# A nanobody against an MGMT family protein from Neisseriales

## The starting interface

The starting design is a 112-residue nanobody (VHH) set against an MGMT family protein from Neisseriales.

Target: MVSAATIKEAVYLVVAAIPSGHVMTYGDIAAMAGWPGRARMVGQLLGSLPEDTQLPWWRVVNAGRTISRRGLTGHDDLQRLILVEEGVTFETNHKIPLRYFYRPASVG

Starting nanobody: EVQLVESGGGLVQAGGSLRLSCVASGITIENRHLAWYRQPPGNERDWVATIIGEGTVYADSVKGRFTVSRDNAKNTLYLQMNSLEPEDTATYYCWDYKENIWGQGTLVTVSS

Predicted complex (target, then binder):
């Protein structure tokens, strides 16, 4: 018997599939995981990851195509540095160009 | 075989300084994504600092006090720790992102 994956497992699978040098929004991840409209839940799940996680949390950005500042931890600076290393070029307004957004062919 | 070996930990008074070393073998550290983490006693491992290429970033708790650098000729990553506080007491680990390899850790104890 095949059981449905939990929402957490589904979100993690979507995030794990984002290729290096590409990003997705919280909302796109929620929709792809089967829960459209649940972007805030995705943010909460990613925020609970351990500091040494191998999940590519840095490839997830807000709907405005920017990195969200999350307190005074420095993780927004870390996220930016990792994305630049992966080949992402930020626009002067700090937005990530649409060409870096991962869009599987089945969006239709 | 990829290995990372940390050293330079020890007991130091608050306000003091210490430099940690992480010697790499099996990889060339130049331009690599490397990081320092620390695990305070009884707590989870926390991110400290990252170096990628020439870029460096720091956790807010250590910004201005700690400096990460590398010496490509010695294949060694450094963490210079200044103005140490008792809250900096932890086992410090270096980490290589690409191979997902951790060192064994080096203990830093900061006494008040």
């Amino acid at each position: 018997m095949v059981s449905a994956a939990t929402i957490k497992e589904a979100v993690y699978l979507v995030v794990a599939a984002i290729p290096s040098g590409h990003v997705m929004t919280y909302g796109d991840i929620a929709a792809m995981a089967g829960w459209p409209g649940r972007a805030r839940m995705v943010g909460q799940l990613l925020g609970s990851l351990p500091e040494d996680t191998q999940l590519p949390w840095w490839r997830v950005v807000n709907a405005g195509r920017t990195i969200s500042r999350r307190g005074l931890t420095g993780h927004d600076d870390l996220q930016r540095l990792i994305l630049v290393e992966e080949g992402v070029t930020f626009e002067t307004n700090h937005k990530i160009p649409l060409r870096y957004f991962y869009r599987p062919a089945s969006v239709g | 075989e990829v290995q990372l070996v940390e050293s330079g930990g020890g007991l130091v008074q608050a306000g003091g300084s210490l430099r940690l070393s992480c010697v790499a073998s099996g990889i060339t550290i130049e331009n690599r994504h490397l990081a320092w983490y620390r695990q305070p006693p009884g707590n989870e491992r926390d991110w400290v600092a990252t170096i990628i290429g020439e870029g460096t970033v720091y956790a807010d708790s250590v910004k201005g006090r700690f400096t990460v650098s590398r010496d490509n000729a010695k294949n060694t990553l450094y963490l210079q720790m200044n103005s140490l506080e008792p809250e900096d007491t932890a086992t410090y680990y270096c980490w290589d992102y690409k191979e997902n390899i951790w060192g064994q850790g080096t203990l830093v104890t900061v006494s008040s």

Numbering runs sequentially along each chain, not by an antibody scheme. Every structure here is a model, and every effect on binding is predicted from it, not measured.

The binder's His33 (CDR1), Trp47 (framework), and Thr50, Ile52 and Val57 (CDR2) lie along a target helix running from His75 to Glu85. Framework Asp60 hydrogen-bonds to the target backbone at Thr73 and Gly74, and Lys63 forms a salt bridge with target Asp77. The binder's Tyr37, Asn100 and Trp102 meet the target loop spanning Glu51 to Gln54, while its Tyr97 rests on target Trp58.

Each round makes one change to the template, the best design so far, and is judged against it.

## CDR2 and CDR3 side chains

Round 1. I'd call p.Ile52Leu a heavy loser for predicted binding. In CDR2, Ile52 sits against target Leu81, Ile82 and Glu85; with leucine, the model finds no reliable placement for the binder. The two side chains are equal in size and similarly greasy, so the position of the branch probably matters.

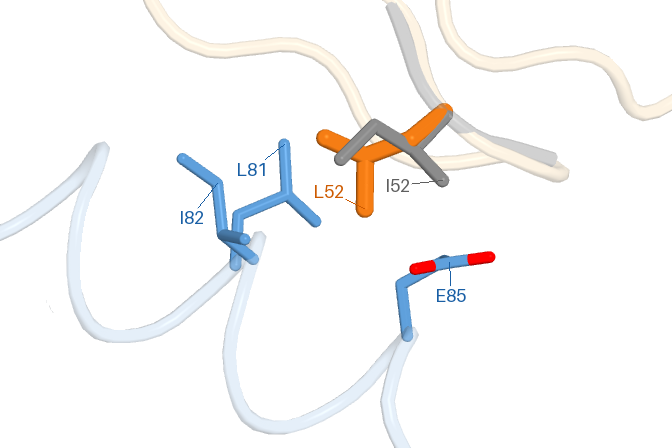
The p.Ile52Leu variant is overlaid on the template's pose near target Leu81, Ile82 and Glu85, with the old side chain gray, the new one orange and target residues blue. The close-ups each come from a single predicted structure, whose polar contacts are dashed; the text follows the consensus of the predictions, so the two can differ.

Round 2. The change p.Asn100Phe may render the binder far less potent than the template, by prediction. Asn100 in CDR3 touches and hydrogen-bonds to target Gln54. Phenylalanine cannot make that bond and adds bulk beside a polar loop, which may be why no dependable complex emerges.

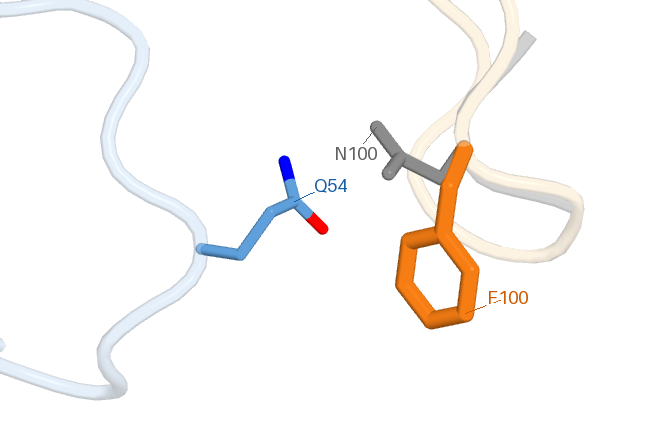
The p.Asn100Phe variant is overlaid on the template's pose beside target Gln54.

Round 3. If we introduce p.Thr56Ser, we expect steady binding. Both residues only graze target Leu81 from CDR2, so threonine's methyl group seems to add little. The template keeps Thr56.

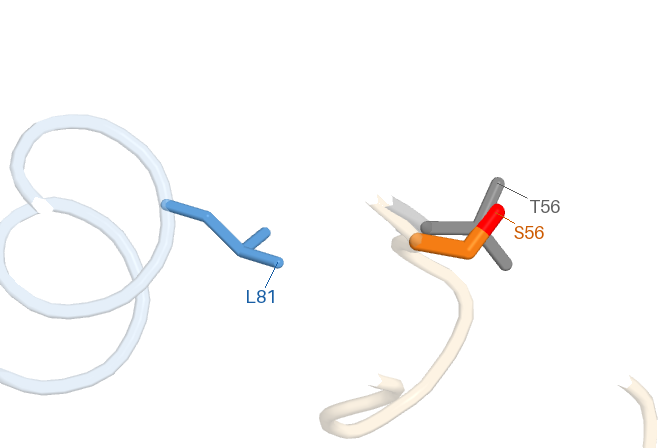
The p.Thr56Ser change is shown with target Leu81.

Round 4. I'd rate p.Thr50His a major loss in modelled binding. The small CDR2 threonine fits against target Leu78, whereas the histidine variant has no trustworthy pose. A larger polar ring probably crowds this hydrophobic spot.

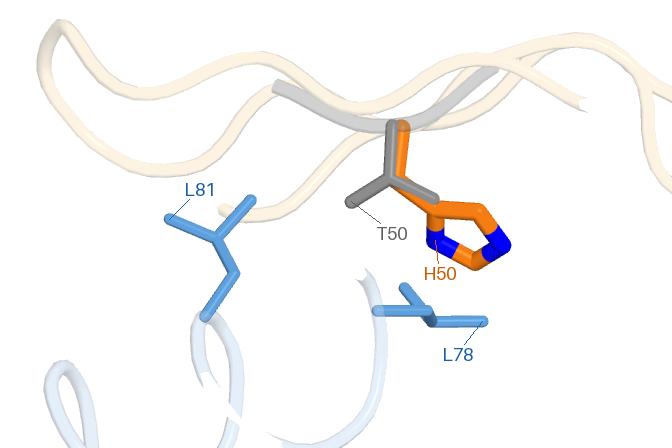
The p.Thr50His change is shown with target Leu78 and Leu81.

Round 5. The change p.Tyr97Trp may leave the binder much less potent in the model. Tyr97 in CDR3 leans on target Trp58, but with tryptophan the docking becomes uncertain. The bigger ring system may not fit.

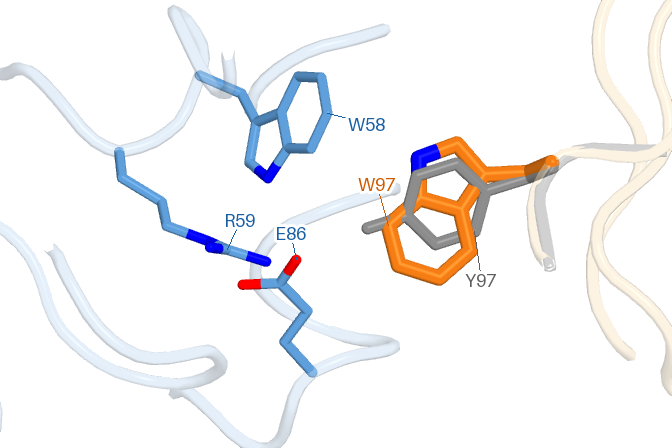
The p.Tyr97Trp variant is overlaid on the template's pose near target Trp58, Arg59 and Glu86.

## Beside target Gln54 and along the helix

Round 6. If we introduce p.Trp95Ser, the prediction is tighter binding, and this variant becomes the template. Trp95 in CDR3 only brushes target Gln54, and serine makes no consistent target contact. Elsewhere, binder His33 now touches and hydrogen-bonds to target Glu85, although binder Asp46 comes near the similarly negative target Glu51. Removing a bulky, little-used side chain may let the binder settle differently.

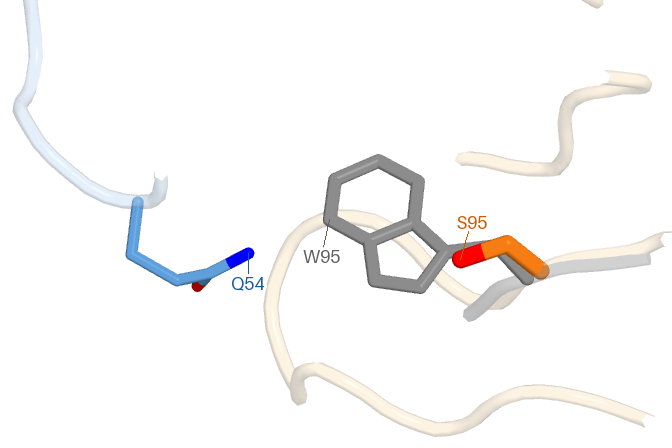
The p.Trp95Ser change is shown with target Gln54.

Round 7. I'd call p.Val57Ala a winner for predicted binding, and it joins Ser95 in the template. Valine in CDR2 contacts target Asp77, Leu78 and Leu81; alanine keeps Asp77 and Leu78 but gives up Leu81. The contacts alone do not explain the gain, though a smaller residue might sit more easily against the helix.

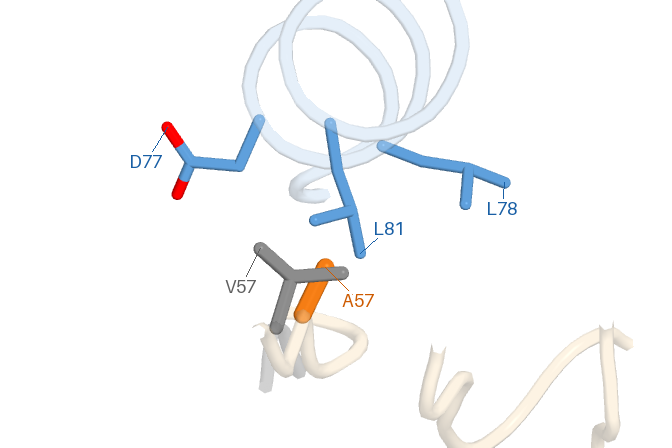
The p.Val57Ala change is shown with target Asp77, Leu78 and Leu81.

Round 8. The change p.Tyr97Pro may make the binder far less potent, as computed. In the current template, Tyr97 has a backbone hydrogen bond to target Gln54. Proline lacks a backbone NH and restricts the loop's shape, either of which could explain why the variant cannot be placed with confidence.

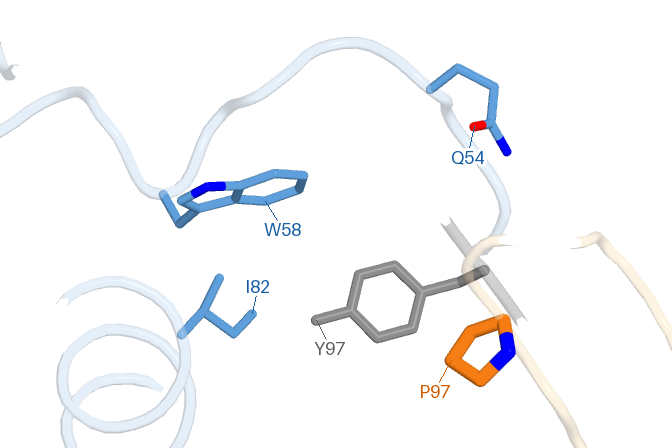
The p.Tyr97Pro change is shown with target Gln54, Trp58 and Ile82.

## CDR2 near target Leu81

Round 9. If we introduce p.Thr56Ser on this newer template, modelled binding again holds steady. The glancing contact with target Leu81 persists, and Thr56 stays.

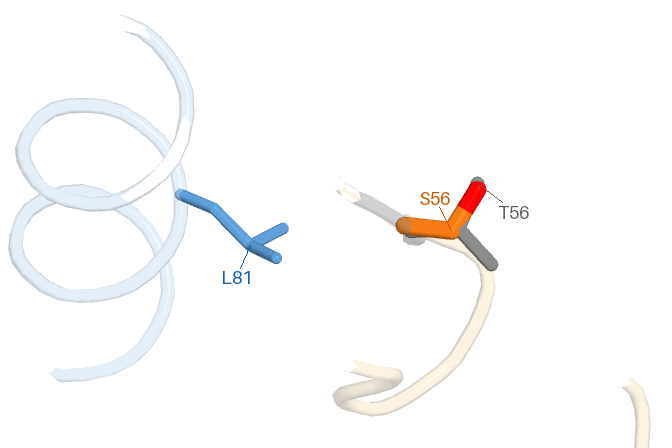
The p.Thr56Ser change is shown beside target Leu81.

Round 10. I'd call p.Thr56Val neutral for predicted binding. Valine replaces the hydroxyl with a methyl and still only skims target Leu81. Neither of threonine's groups appears essential, and the template is unchanged.

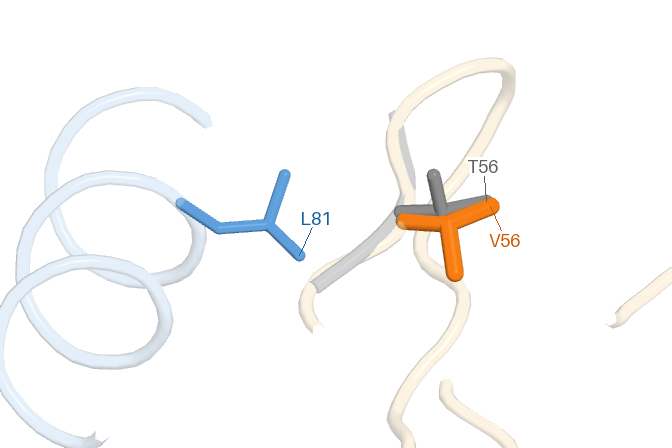
The p.Thr56Val change is shown with target Leu81.

Round 11. The change p.Gly55Phe may render the binder much less potent, according to the model. Gly55 in CDR2 has only a faint contact with target Leu81, yet phenylalanine leaves no convincing pose. The loop may need glycine's backbone freedom, or may lack room for a ring.

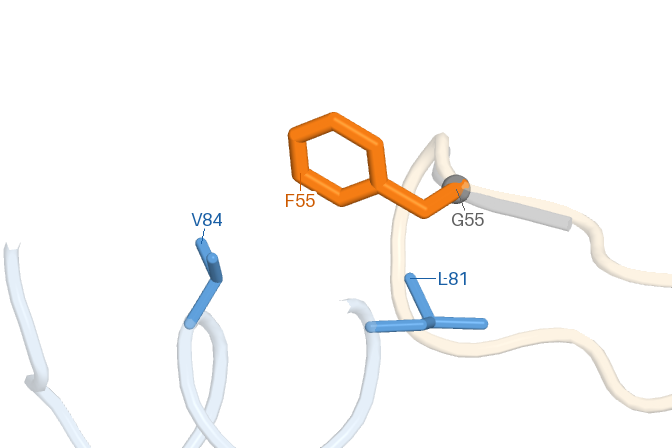
The p.Gly55Phe variant is overlaid on the template's pose near target Leu81 and Val84.

## The target's Asp52–Gln54 loop and neighboring helix

Round 12. If we introduce p.Asn100Gln, we expect looser binding. Asn100 by now simply rests against target Gln54. Glutamine keeps that contact and adds a hydrogen bond to it, but the backbone bond between binder Tyr97 and Gln54 disappears. The longer side chain may shift CDR3, making a poor trade.

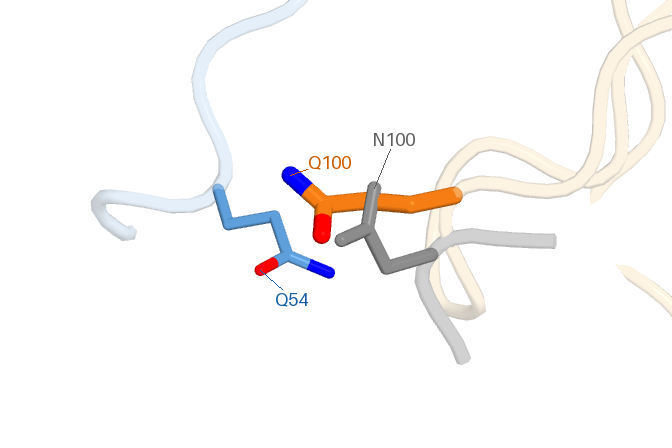
The p.Asn100Gln change is shown with target Gln54.

Round 13. I'd call p.Ile52Met a loser for computed binding. Methionine reaches target Leu81, Ile82 and Glu85 just as isoleucine does, but binder Tyr97 again loses its backbone bond to target Gln54. Together with round 1, this suggests that isoleucine's compact, beta-branched shape helps seat the binder.

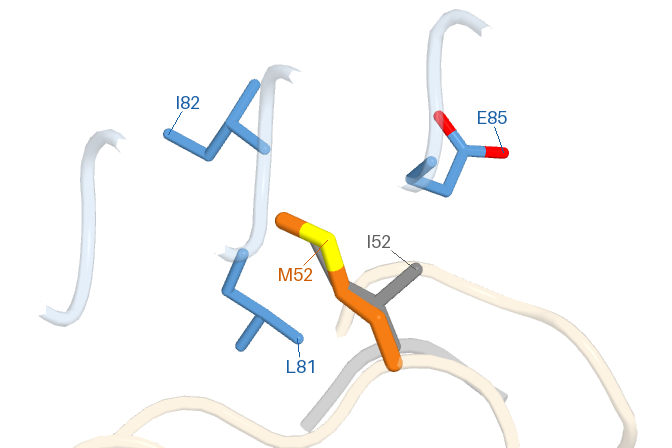
The p.Ile52Met change is shown with target Leu81, Ile82 and Glu85.

Round 14. The change p.Tyr97Gln may render the binder more potent, by prediction, and it enters the template. Glutamine preserves the backbone bond to target Gln54, and its side chain adds hydrogen bonds to the backbone of target Asp52 and Thr53. Binder His33 meanwhile leaves target Glu85, losing its hydrogen bond, and settles against Ile82. A slim, flexible amide seems well suited to the loop's exposed backbone.

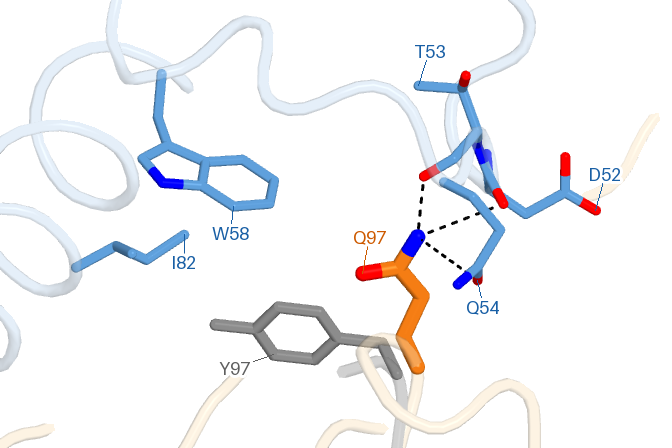
The p.Tyr97Gln change is shown with target Asp52, Thr53, Gln54, Trp58 and Ile82.

Round 15. If we introduce p.Lys98Val, the forecast is far looser binding. Lys98 in CDR3 makes only light contact with target Gln54 and Glu85, yet the valine variant has no reliable docking. Such faint contacts do not explain the loss; positive charge near an acidic surface, or the loop's shape, may matter.

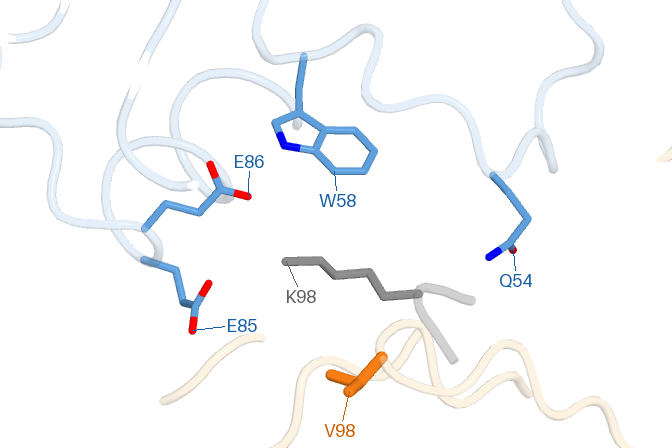
The p.Lys98Val variant is overlaid on the template's pose near target Gln54, Trp58, Glu85 and Glu86.

Round 16. I'd rate p.Gln97Leu a severe loss for predicted binding. Leucine cannot reproduce glutamine's side-chain bonds to the backbone of target Asp52 and Thr53, and no credible pose remains. Since tyrosine holds a pose without those bonds, shape probably counts here alongside polarity.

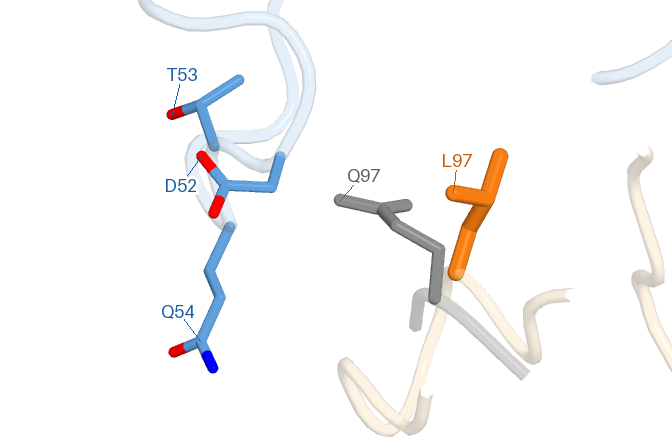
The p.Gln97Leu change is shown with target Asp52, Thr53 and Gln54.

## The resulting complex

The best design carries p.Val57Ala, p.Trp95Ser and p.Tyr97Gln. It is predicted to bind far better than the starting design, with moderate confidence in the modelled interface.

Final nanobody: EVQLVESGGGLVQAGGSLRLSCVASGITIENRHLAWYRQPPGNERDWVATIIGEGTAYADSVKGRFTVSRDNAKNTLYLQMNSLEPEDTATYYCSDQKENIWGQGTLVTVSS

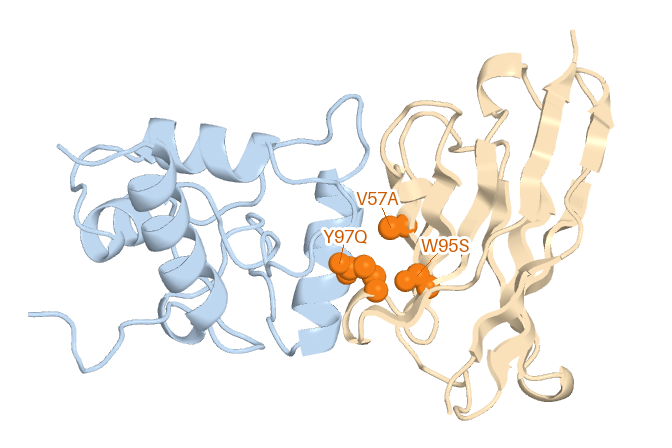
The final complex shows the target in pale blue and the binder in pale orange, with side chains that differ from the start as orange spheres.

## What this target wants

Against the target helix at Leu78, Leu81 and Ile82, the predictions favor a compact binder surface: isoleucine at 52, threonine at 50 and alanine at 57. Against the target's Asp52–Gln54 loop, they favor glutamine at binder position 97 to bond with the backbone, the short amide of Asn100, and serine over tryptophan at 95. Binder position 56 accepts threonine, serine or valine about equally.

Other binder residues support the final model but remain untested. His33 and Trp47 lie on the helix, Asp60 bonds to the backbone of target Thr73 and Gly74, and Tyr37 and Trp102 flank target Asp52. Binder Arg45 and Lys63 form salt bridges with target Asp52 and Asp77, respectively, while binder Asp46 remains a possible source of repulsion near target Glu51.

The predictions argue against bulky rings at binder positions 50, 55 and 100, leucine or methionine at 52, tryptophan, proline or leucine at 97, and valine at 98. They also favor preserving the backbone bond from binder position 97 to target Gln54, and keeping Gly55 and Lys98 despite their faint contacts.